Side-chain changes in a minibinder against Rhodotorula Stn1

The target was the CST complex subunit Stn1 N-terminal domain-containing protein from Rhodotorula.

Target sequence: MPLPQGVPTSPAQLCLLSSLPPAHSTQPPRVRLVGRVIAYDPEHALALLADGPHGVVVDLSLVLFHQGPAAPRPKDRLMLTGELVLREAPLPLPEVDSSLPPTSTTSPEVDPRVVLVAERSQQCEELDMERWREAVRAVREHGALARGD

Starting binder sequence: MKIVKKGGVIVVYEEGVKRSEYKEAYKGAEFWIKLSESDEELVEKIIDILSEIDEDASAEEIEEILAEKLKGEKVKIIVVEDPENLMIVVVLQ

Predicted complex (target, then binder):
Amino acid sequence: MPLPQGVPTSPAQLCLLSSLPPAHSTQPPRVRLVGRVIAYDPEHALALLADGPHGVVVDLSLVLFHQGPAAPRPKDRLMLTGELVLREAPLPLPEVDSSLPPTSTTSPEVDPRVVLVAERSQQCEELDMERWREAVRAVREHGALARGD
Amino acid sequence: MKIVKKGGVIVVYEEGVKRSEYKEAYKGAEFWIKLSESDEELVEKIIDILSEIDEDASAEEIEEILAEKLKGEKVKIIVVEDPENLMIVVVLQ
């Protein structure tokens, strides 16, 4: 039996939710990103992650299997590594908890066909988001200068 | 430990290893792009510095230490920390 033809894993691209690389159905880009949990569907292990007006649906099933079954809580800040998969059919979005008076509630812009299939999740409440954004922008801006990967 | 160079940036990822063990981790580091000799010397210096920093040091403290010890290297250092991981972004200037 031939060995599976493994695509060499590339390093995860650091990205902001405001500028995700294009999701792909068969060659999804591997990314590392940060956002806050604003919704969670425990039946399907789907979370909605947001950073300001931008969001992404996250499939946490692999994380829960490998890292333990502790569900994310609303407002948790998570750093996630995984693949941005483009699905054929849209996912039903997890419902945001509306217990707060939401007269100016901002719903993040989310593409329901894009799911981050998370490989690793880390709580990062202590993360300085300004520092994180500076790092990601530096990698994106200076990494492009030589047209390297 | 993973070390990636992309254009004018070197990124050092360290996951789940104590800083005192960074030198040993560097011996088995995964390089995603071949580094020039000068880039390797820079990374080795960074690893040496990191291995001596207190495990309790914050990202800001690590960044300050690196900036001071590397002030002659014409680099900007950005450190991003979470509980089990450290990421060092080195912008070559």

All structures and binding effects described here were computed, and none was measured.

1. Following G7L, the complex with the target was predicted to be less stable. Gly7, in the binder's loop between strands 1 and 2, had only grazed target His142, Gly143 and Ala146. With leucine there, the binder could not be placed reliably. Glycine permits tight turns and close backbone approach, and the neighboring Gly8 made a main-chain hydrogen bond with target His142, so a bulky residue may have disturbed this arrangement. The starting design remained the template.

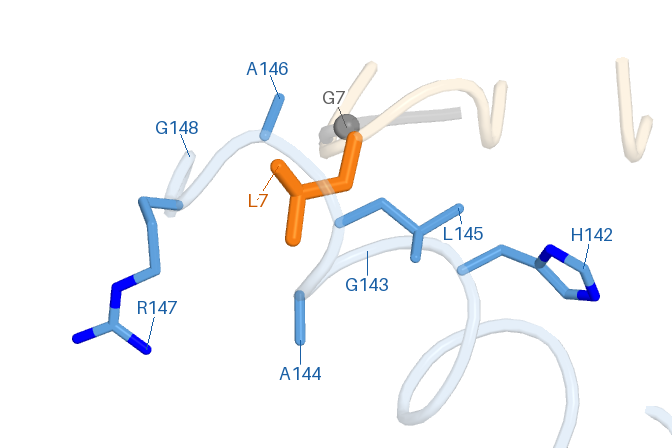
G7L laid onto the earlier pose near target His142, Gly143 and Ala146, with the old residue in gray, the new one in orange and the target's residues in blue. In every panel, a dashed line is a polar contact in that particular model; the discussion ignores those that don't recur across predictions.

2. With E60K introduced, the predicted affinity of the binder for the target held about steady. Glu60, on binder helix 3, had formed a salt bridge with target Arg131 while lying close to the like charge of target Asp128. Lysine made no lasting contact. An attraction and a repulsion thus disappeared together and may have roughly canceled. The change was not kept.

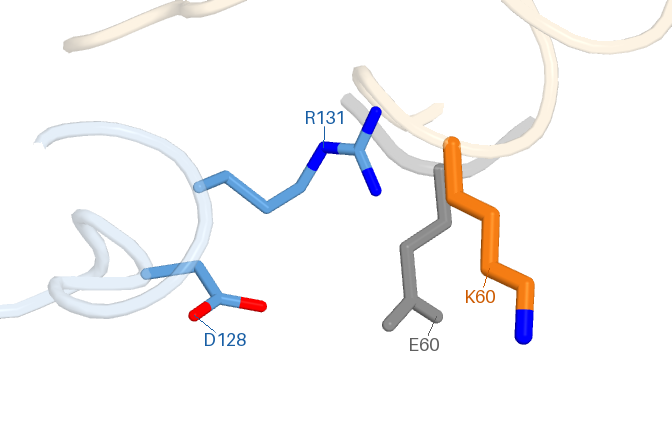
E60K beside target Asp128 and Arg131.

3. Swapping in K6L and V80F left a binder predicted to hold the target more weakly. Lys6, on binder strand 1, had rested against target Gly143, and Val80, on strand 3, against target Trp132. No dependable pose emerged for the variant. A phenyl ring might crowd a site fitted to valine, but this pairing could not separate the two effects. Both changes were dropped.

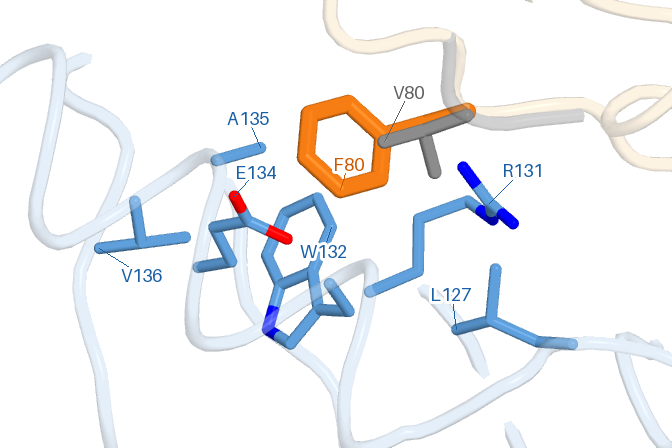
V80F laid onto the earlier pose, among target residues including Leu127, Arg131, Trp132 and Ala135.

4. For the binder in complex with the target, P83Y was computed to enhance affinity. Pro83, in the binder's loop after strand 3, had just brushed target Gln123. Tyrosine lay against target Glu126 and hydrogen-bonded to it, while the salt bridge from binder Glu60 to target Arg131 was lost. With its broad ring and polar hydroxyl, tyrosine suits a partly exposed rim, and its greater reach probably accounted for the gain. This variant became the template.

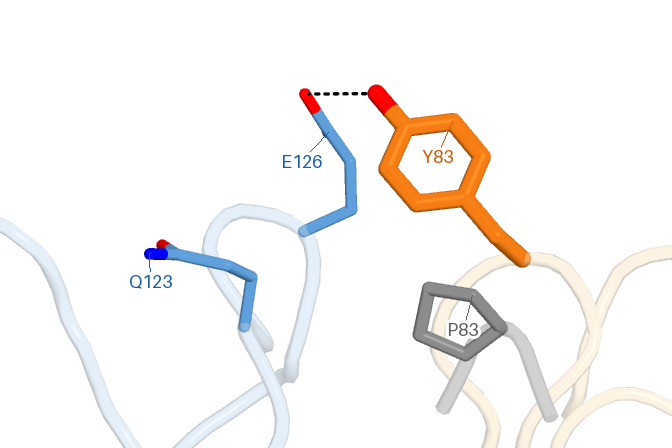
P83Y with target Gln123 and Glu126.

5. Following L86I, the modelled complex was more stable. Neither leucine nor isoleucine at this position on binder strand 4 kept up any contact with the target, so the interface offered no direct explanation. Beta-branched residues favor strands, and isoleucine may have steadied the segment bearing binder Met87, which had packed against target Leu14 and Trp132 in the starting design. L86I was carried forward.

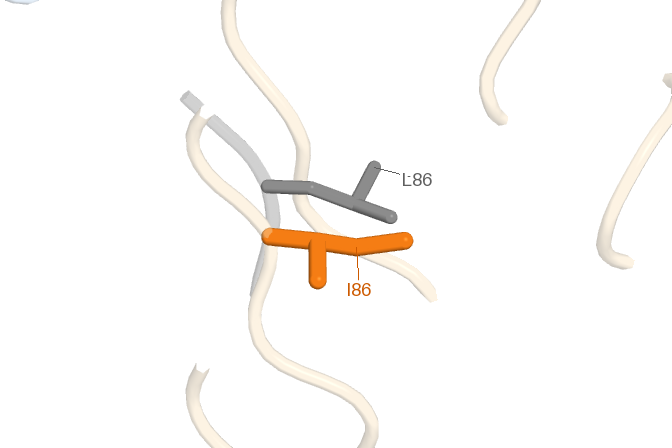
L86I, with no target residue close enough to be drawn.

6. With W32F introduced, the computed affinity was essentially unchanged. Trp32, in a binder loop, had lain against target Pro11, and phenylalanine did the same. Elsewhere, binder Lys6 regained its contact with target Gly143. Aromatic faces stack well on proline rings, and the smaller ring apparently sufficed here. The template kept its tryptophan.

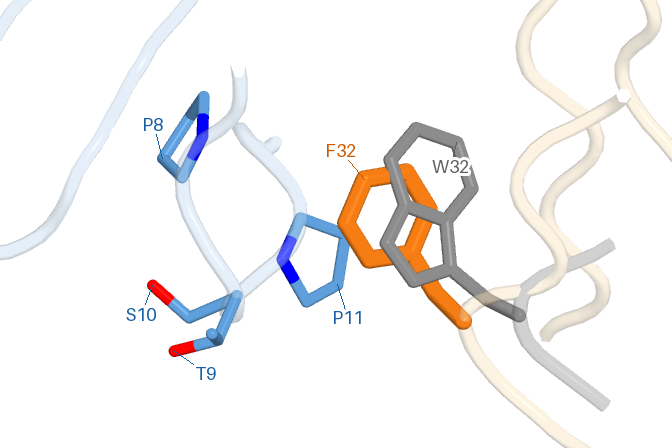
W32F beside target Pro8, Thr9, Ser10 and Pro11.

7. Swapping in E30L made for a far weaker predicted binder. Glu30, in a binder loop, had no persistent contact with the target, yet the leucine variant could not be positioned with confidence. No lost contact of the glutamate explained so large an effect. Replacing a charge with a hydrophobic group may have altered the loop that also carried binder Trp32. The change was discarded.

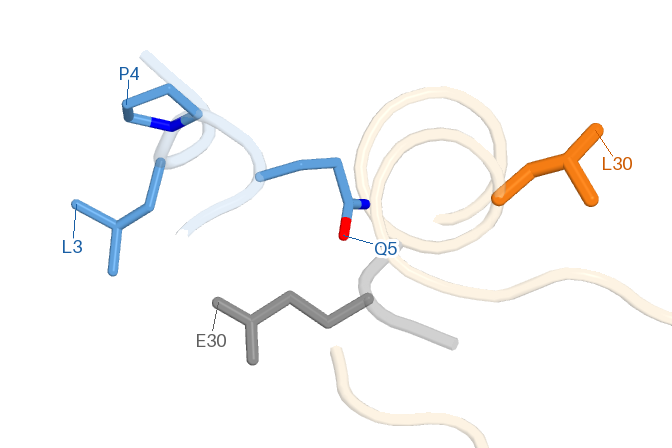
E30L laid onto the earlier pose near target Leu3, Pro4 and Gln5.

8. Taken together, V9S and V80A were predicted to reduce affinity sharply. Val9, on binder strand 2, had packed against target Val139 and His142, while binder Val80 had fitted against target Leu127, Arg131 and Trp132. The variant had no well-defined pose. Both replacements removed nonpolar bulk and the beta-branching that suits a strand, which plausibly weakened the center of the interface, although their shares were unknown. The template kept both valines.

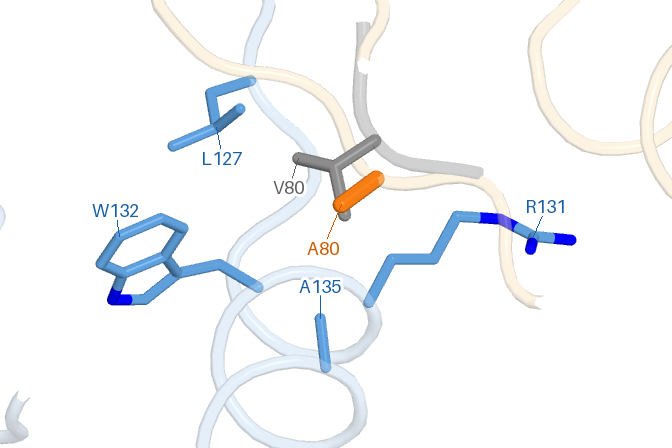
V80A laid onto the earlier pose with target Leu127, Arg131, Trp132 and Ala135.

9. Following E15Q and V80M, the complex was computed to be less stable. Glu15, in the binder's loop after strand 2, had formed salt bridges with target Arg32 and Arg120, whereas neutral glutamine held no steady contact. Binder Met80 met target Leu14 instead of the valine's partners, Leu127, Arg131 and Trp132, and the whole binder sat differently. The missing charge, the longer side chain or both could have displaced it. Neither change was retained.

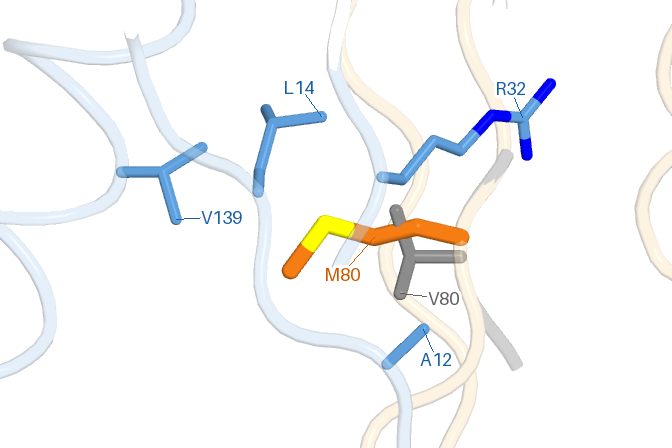
V80M, with the old binder laid onto the new pose, near target Ala12, Leu14, Arg32 and Val139.

10. With K6R and Y13T introduced, the predicted affinity fell steeply. In this template, binder Lys6 had paired with Asp149 at the target's C-terminus, and Tyr13, on binder strand 2, had lain against target Arg32. The variant yielded no trustworthy pose. Arginine preserved the positive charge, whereas threonine removed a ring able to lie along an arginine side chain. That made Y13T the likelier cause on chemical grounds, but neither change was tested alone. The template stayed as it was.

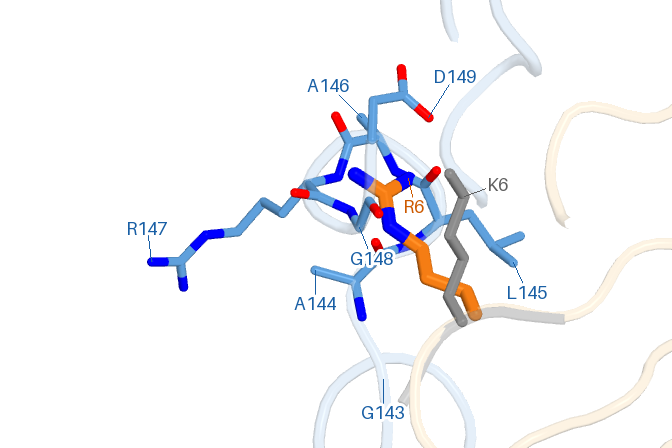
K6R laid onto the earlier pose beside the target segment from Gly143 to Asp149.

11. Swapping in I33V and E81K gave a stronger predicted binder. Binder loop position 33 had no lasting target contact with either residue. On binder strand 3, Lys81 only skimmed target Glu126 and Leu127, as Glu81 had, and elsewhere binder Glu15 gained a hydrogen bond to target Gln122. A positive charge might be more welcome near the acidic target residues Glu125 and Glu126, but no salt bridge appeared, and neither change could be credited separately. Both entered the template.

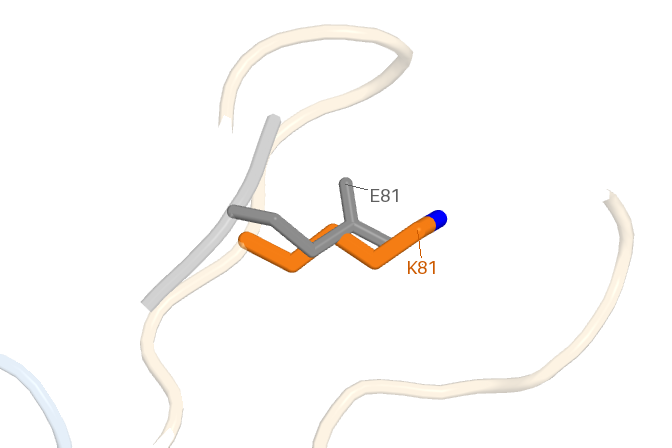
E81K, with no target residue near enough to be drawn.

12. For the binder in complex with the target, E14L with S20G was predicted to enhance affinity. Both positions lay in binder loop regions, and neither had steady contact with the target before or after. The hydrogen bond from binder Glu15 to target Gln122 disappeared, so it was evidently dispensable. The contacts did not account for the gain, which may have arisen within the binder's own fold. Both changes were carried forward.

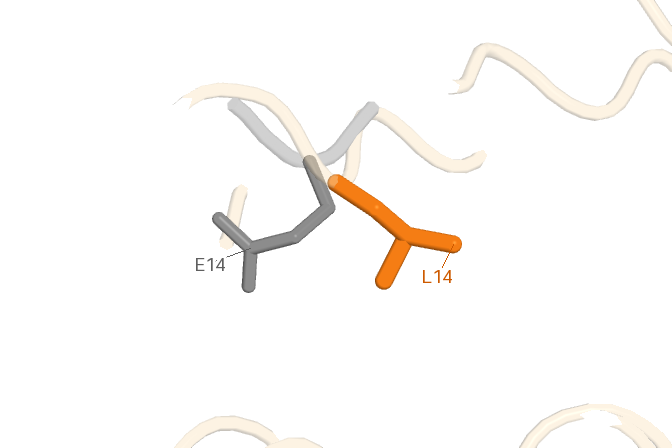
Binder change E14L, with no target residue within drawing range.

13. Following K6L, the modelled complex was about as stable as before. Binder Lys6 had rested on target Gly143, whereas leucine lightly touched target Val139, His142, Gly143 and Ala144. Binder Tyr83 also lost its hydrogen bond to target Glu126, with little net consequence. Position 6 therefore seemed not to require a charge. This pointed to V80F as the likelier liability in variant 3, although the template had since changed. Lysine was retained.

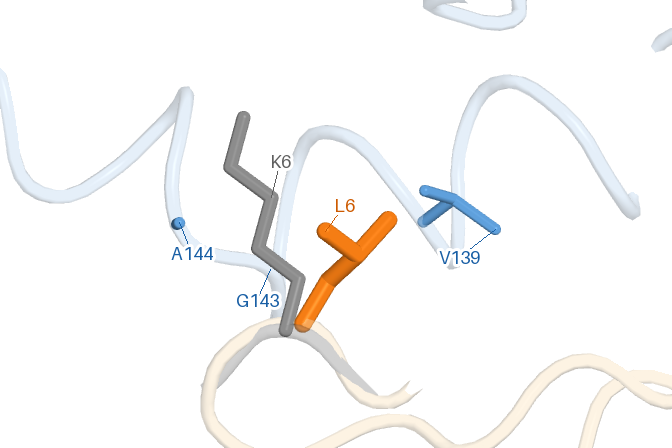
K6L with target Val139, Gly143 and Ala144.

14. With E15V and K76G introduced, the computed affinity dropped a long way. Binder Glu15 had formed a salt bridge with target Arg32, and Lys76, on binder strand 3, another with target Glu134. The variant could not be placed with any certainty. Neither replacement could sustain an ion pair, and glycine also tends to loosen a strand, so the loss may have come from either site or both. The changes were dropped.

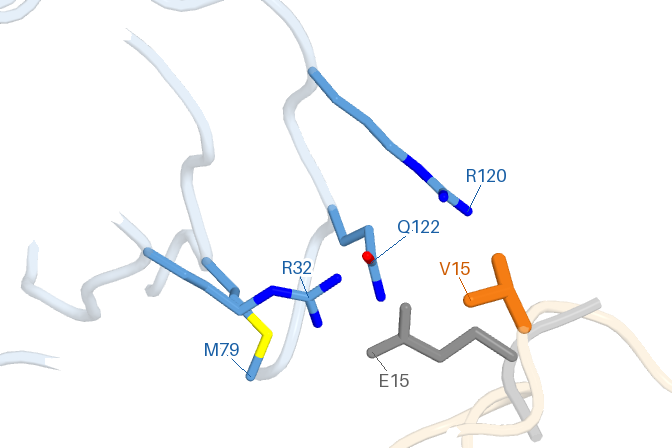
E15V laid onto the earlier pose with target Arg32, Met79, Arg120 and Gln122.

15. Swapping in E15R left the binder with a weaker predicted hold on the target. The glutamate's salt bridge to target Arg32 gave way to a close approach between binder Arg15 and the like-charged target Arg120. Binder Tyr13, Ala59 and Asp82 also lost their packing against target Arg32, Arg131 and Glu126, respectively. This single change suggested that the basic patch called for an acidic partner, consistent with the losses in the glutamine and valine variants. Glu15 stayed in the template.

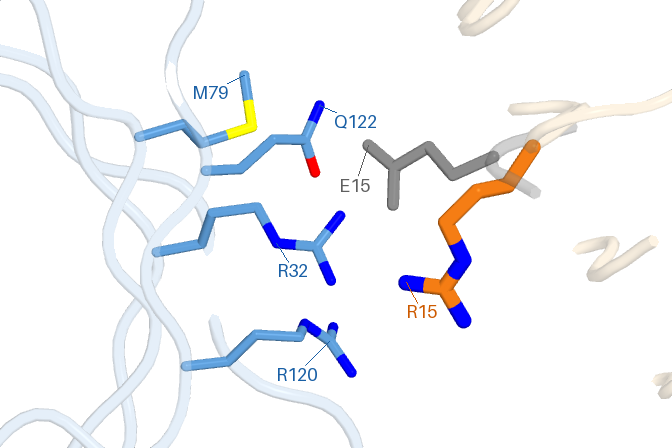
E15R with target Arg32, Met79, Arg120 and Gln122.

16. In combination, W32F and A59E were computed to reduce affinity. Binder Trp32 had by now spread across target Pro8, Thr9, Ser10 and Pro11, while phenylalanine reached only Ser10 and Pro11. On binder helix 3, Glu59 packed against target Arg131 as alanine had, but brought a negative charge close to target Asp128. Since W32F alone had been neutral in variant 6, that repulsion was the likelier cause, though the smaller ring may have mattered more in this template. Neither change was kept.

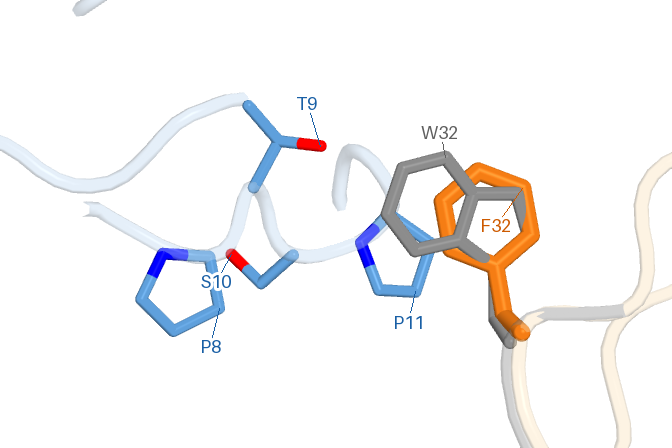
W32F alongside target Pro8, Thr9, Ser10 and Pro11.

The best design was variant 12, which carried E14L, S20G, I33V, E81K, P83Y and L86I. It was predicted to bind far better than the starting design, and its interface was modelled with confidence.

Final binder sequence: MKIVKKGGVIVVYLEGVKRGEYKEAYKGAEFWVKLSESDEELVEKIIDILSEIDEDASAEEIEEILAEKLKGEKVKIIVVKDYENIMIVVVLQ

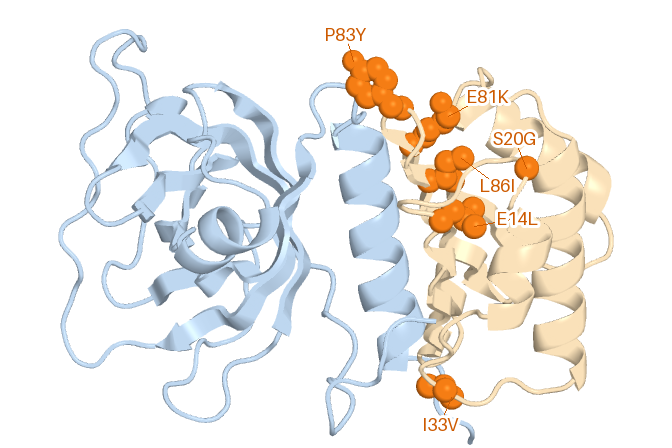
The whole final complex, with the target in pale blue, the binder in pale orange and the side chains that differ from the start as orange spheres.

The predictions favored a binder that laid a largely nonpolar strand surface against the target's helical stretch from Arg131 to Gly143. Binder Val9, Val89 and Val91 covered target Val139 and His142, Ile78 met target Glu134 and Ala135, and Val80 and Met87 shared target Trp132. Main-chain hydrogen bonds ran from binder Gly8 to target His142 and from binder Val79 to target Arg131. Valine appeared the safest choice at position 80, where larger and smaller replacements all fared worse, though always alongside a second change.

Around this center, the models favored an acid at binder position 15, facing target Arg32 and Arg120. The best design also paired binder Glu63 with target Arg131 and binder Lys76 with target Glu134, while binder Asp82 hydrogen-bonded to the backbone of target Glu126 and Leu127. Aromatic residues served the edges, with binder Tyr83 against target Glu126, Tyr13 against target Arg32 and Trp32 against target Pro11.

Binder positions 6 and 60 tolerated the single changes tried. The predictions argued against a positive charge at position 15, leucine at positions 7 and 30 and, less certainly, an acid at position 59 near target Asp128. Apart from P83Y, the predicted gains came from positions with little or no target contact, so the residues supporting the binding face deserved as much attention as those on it.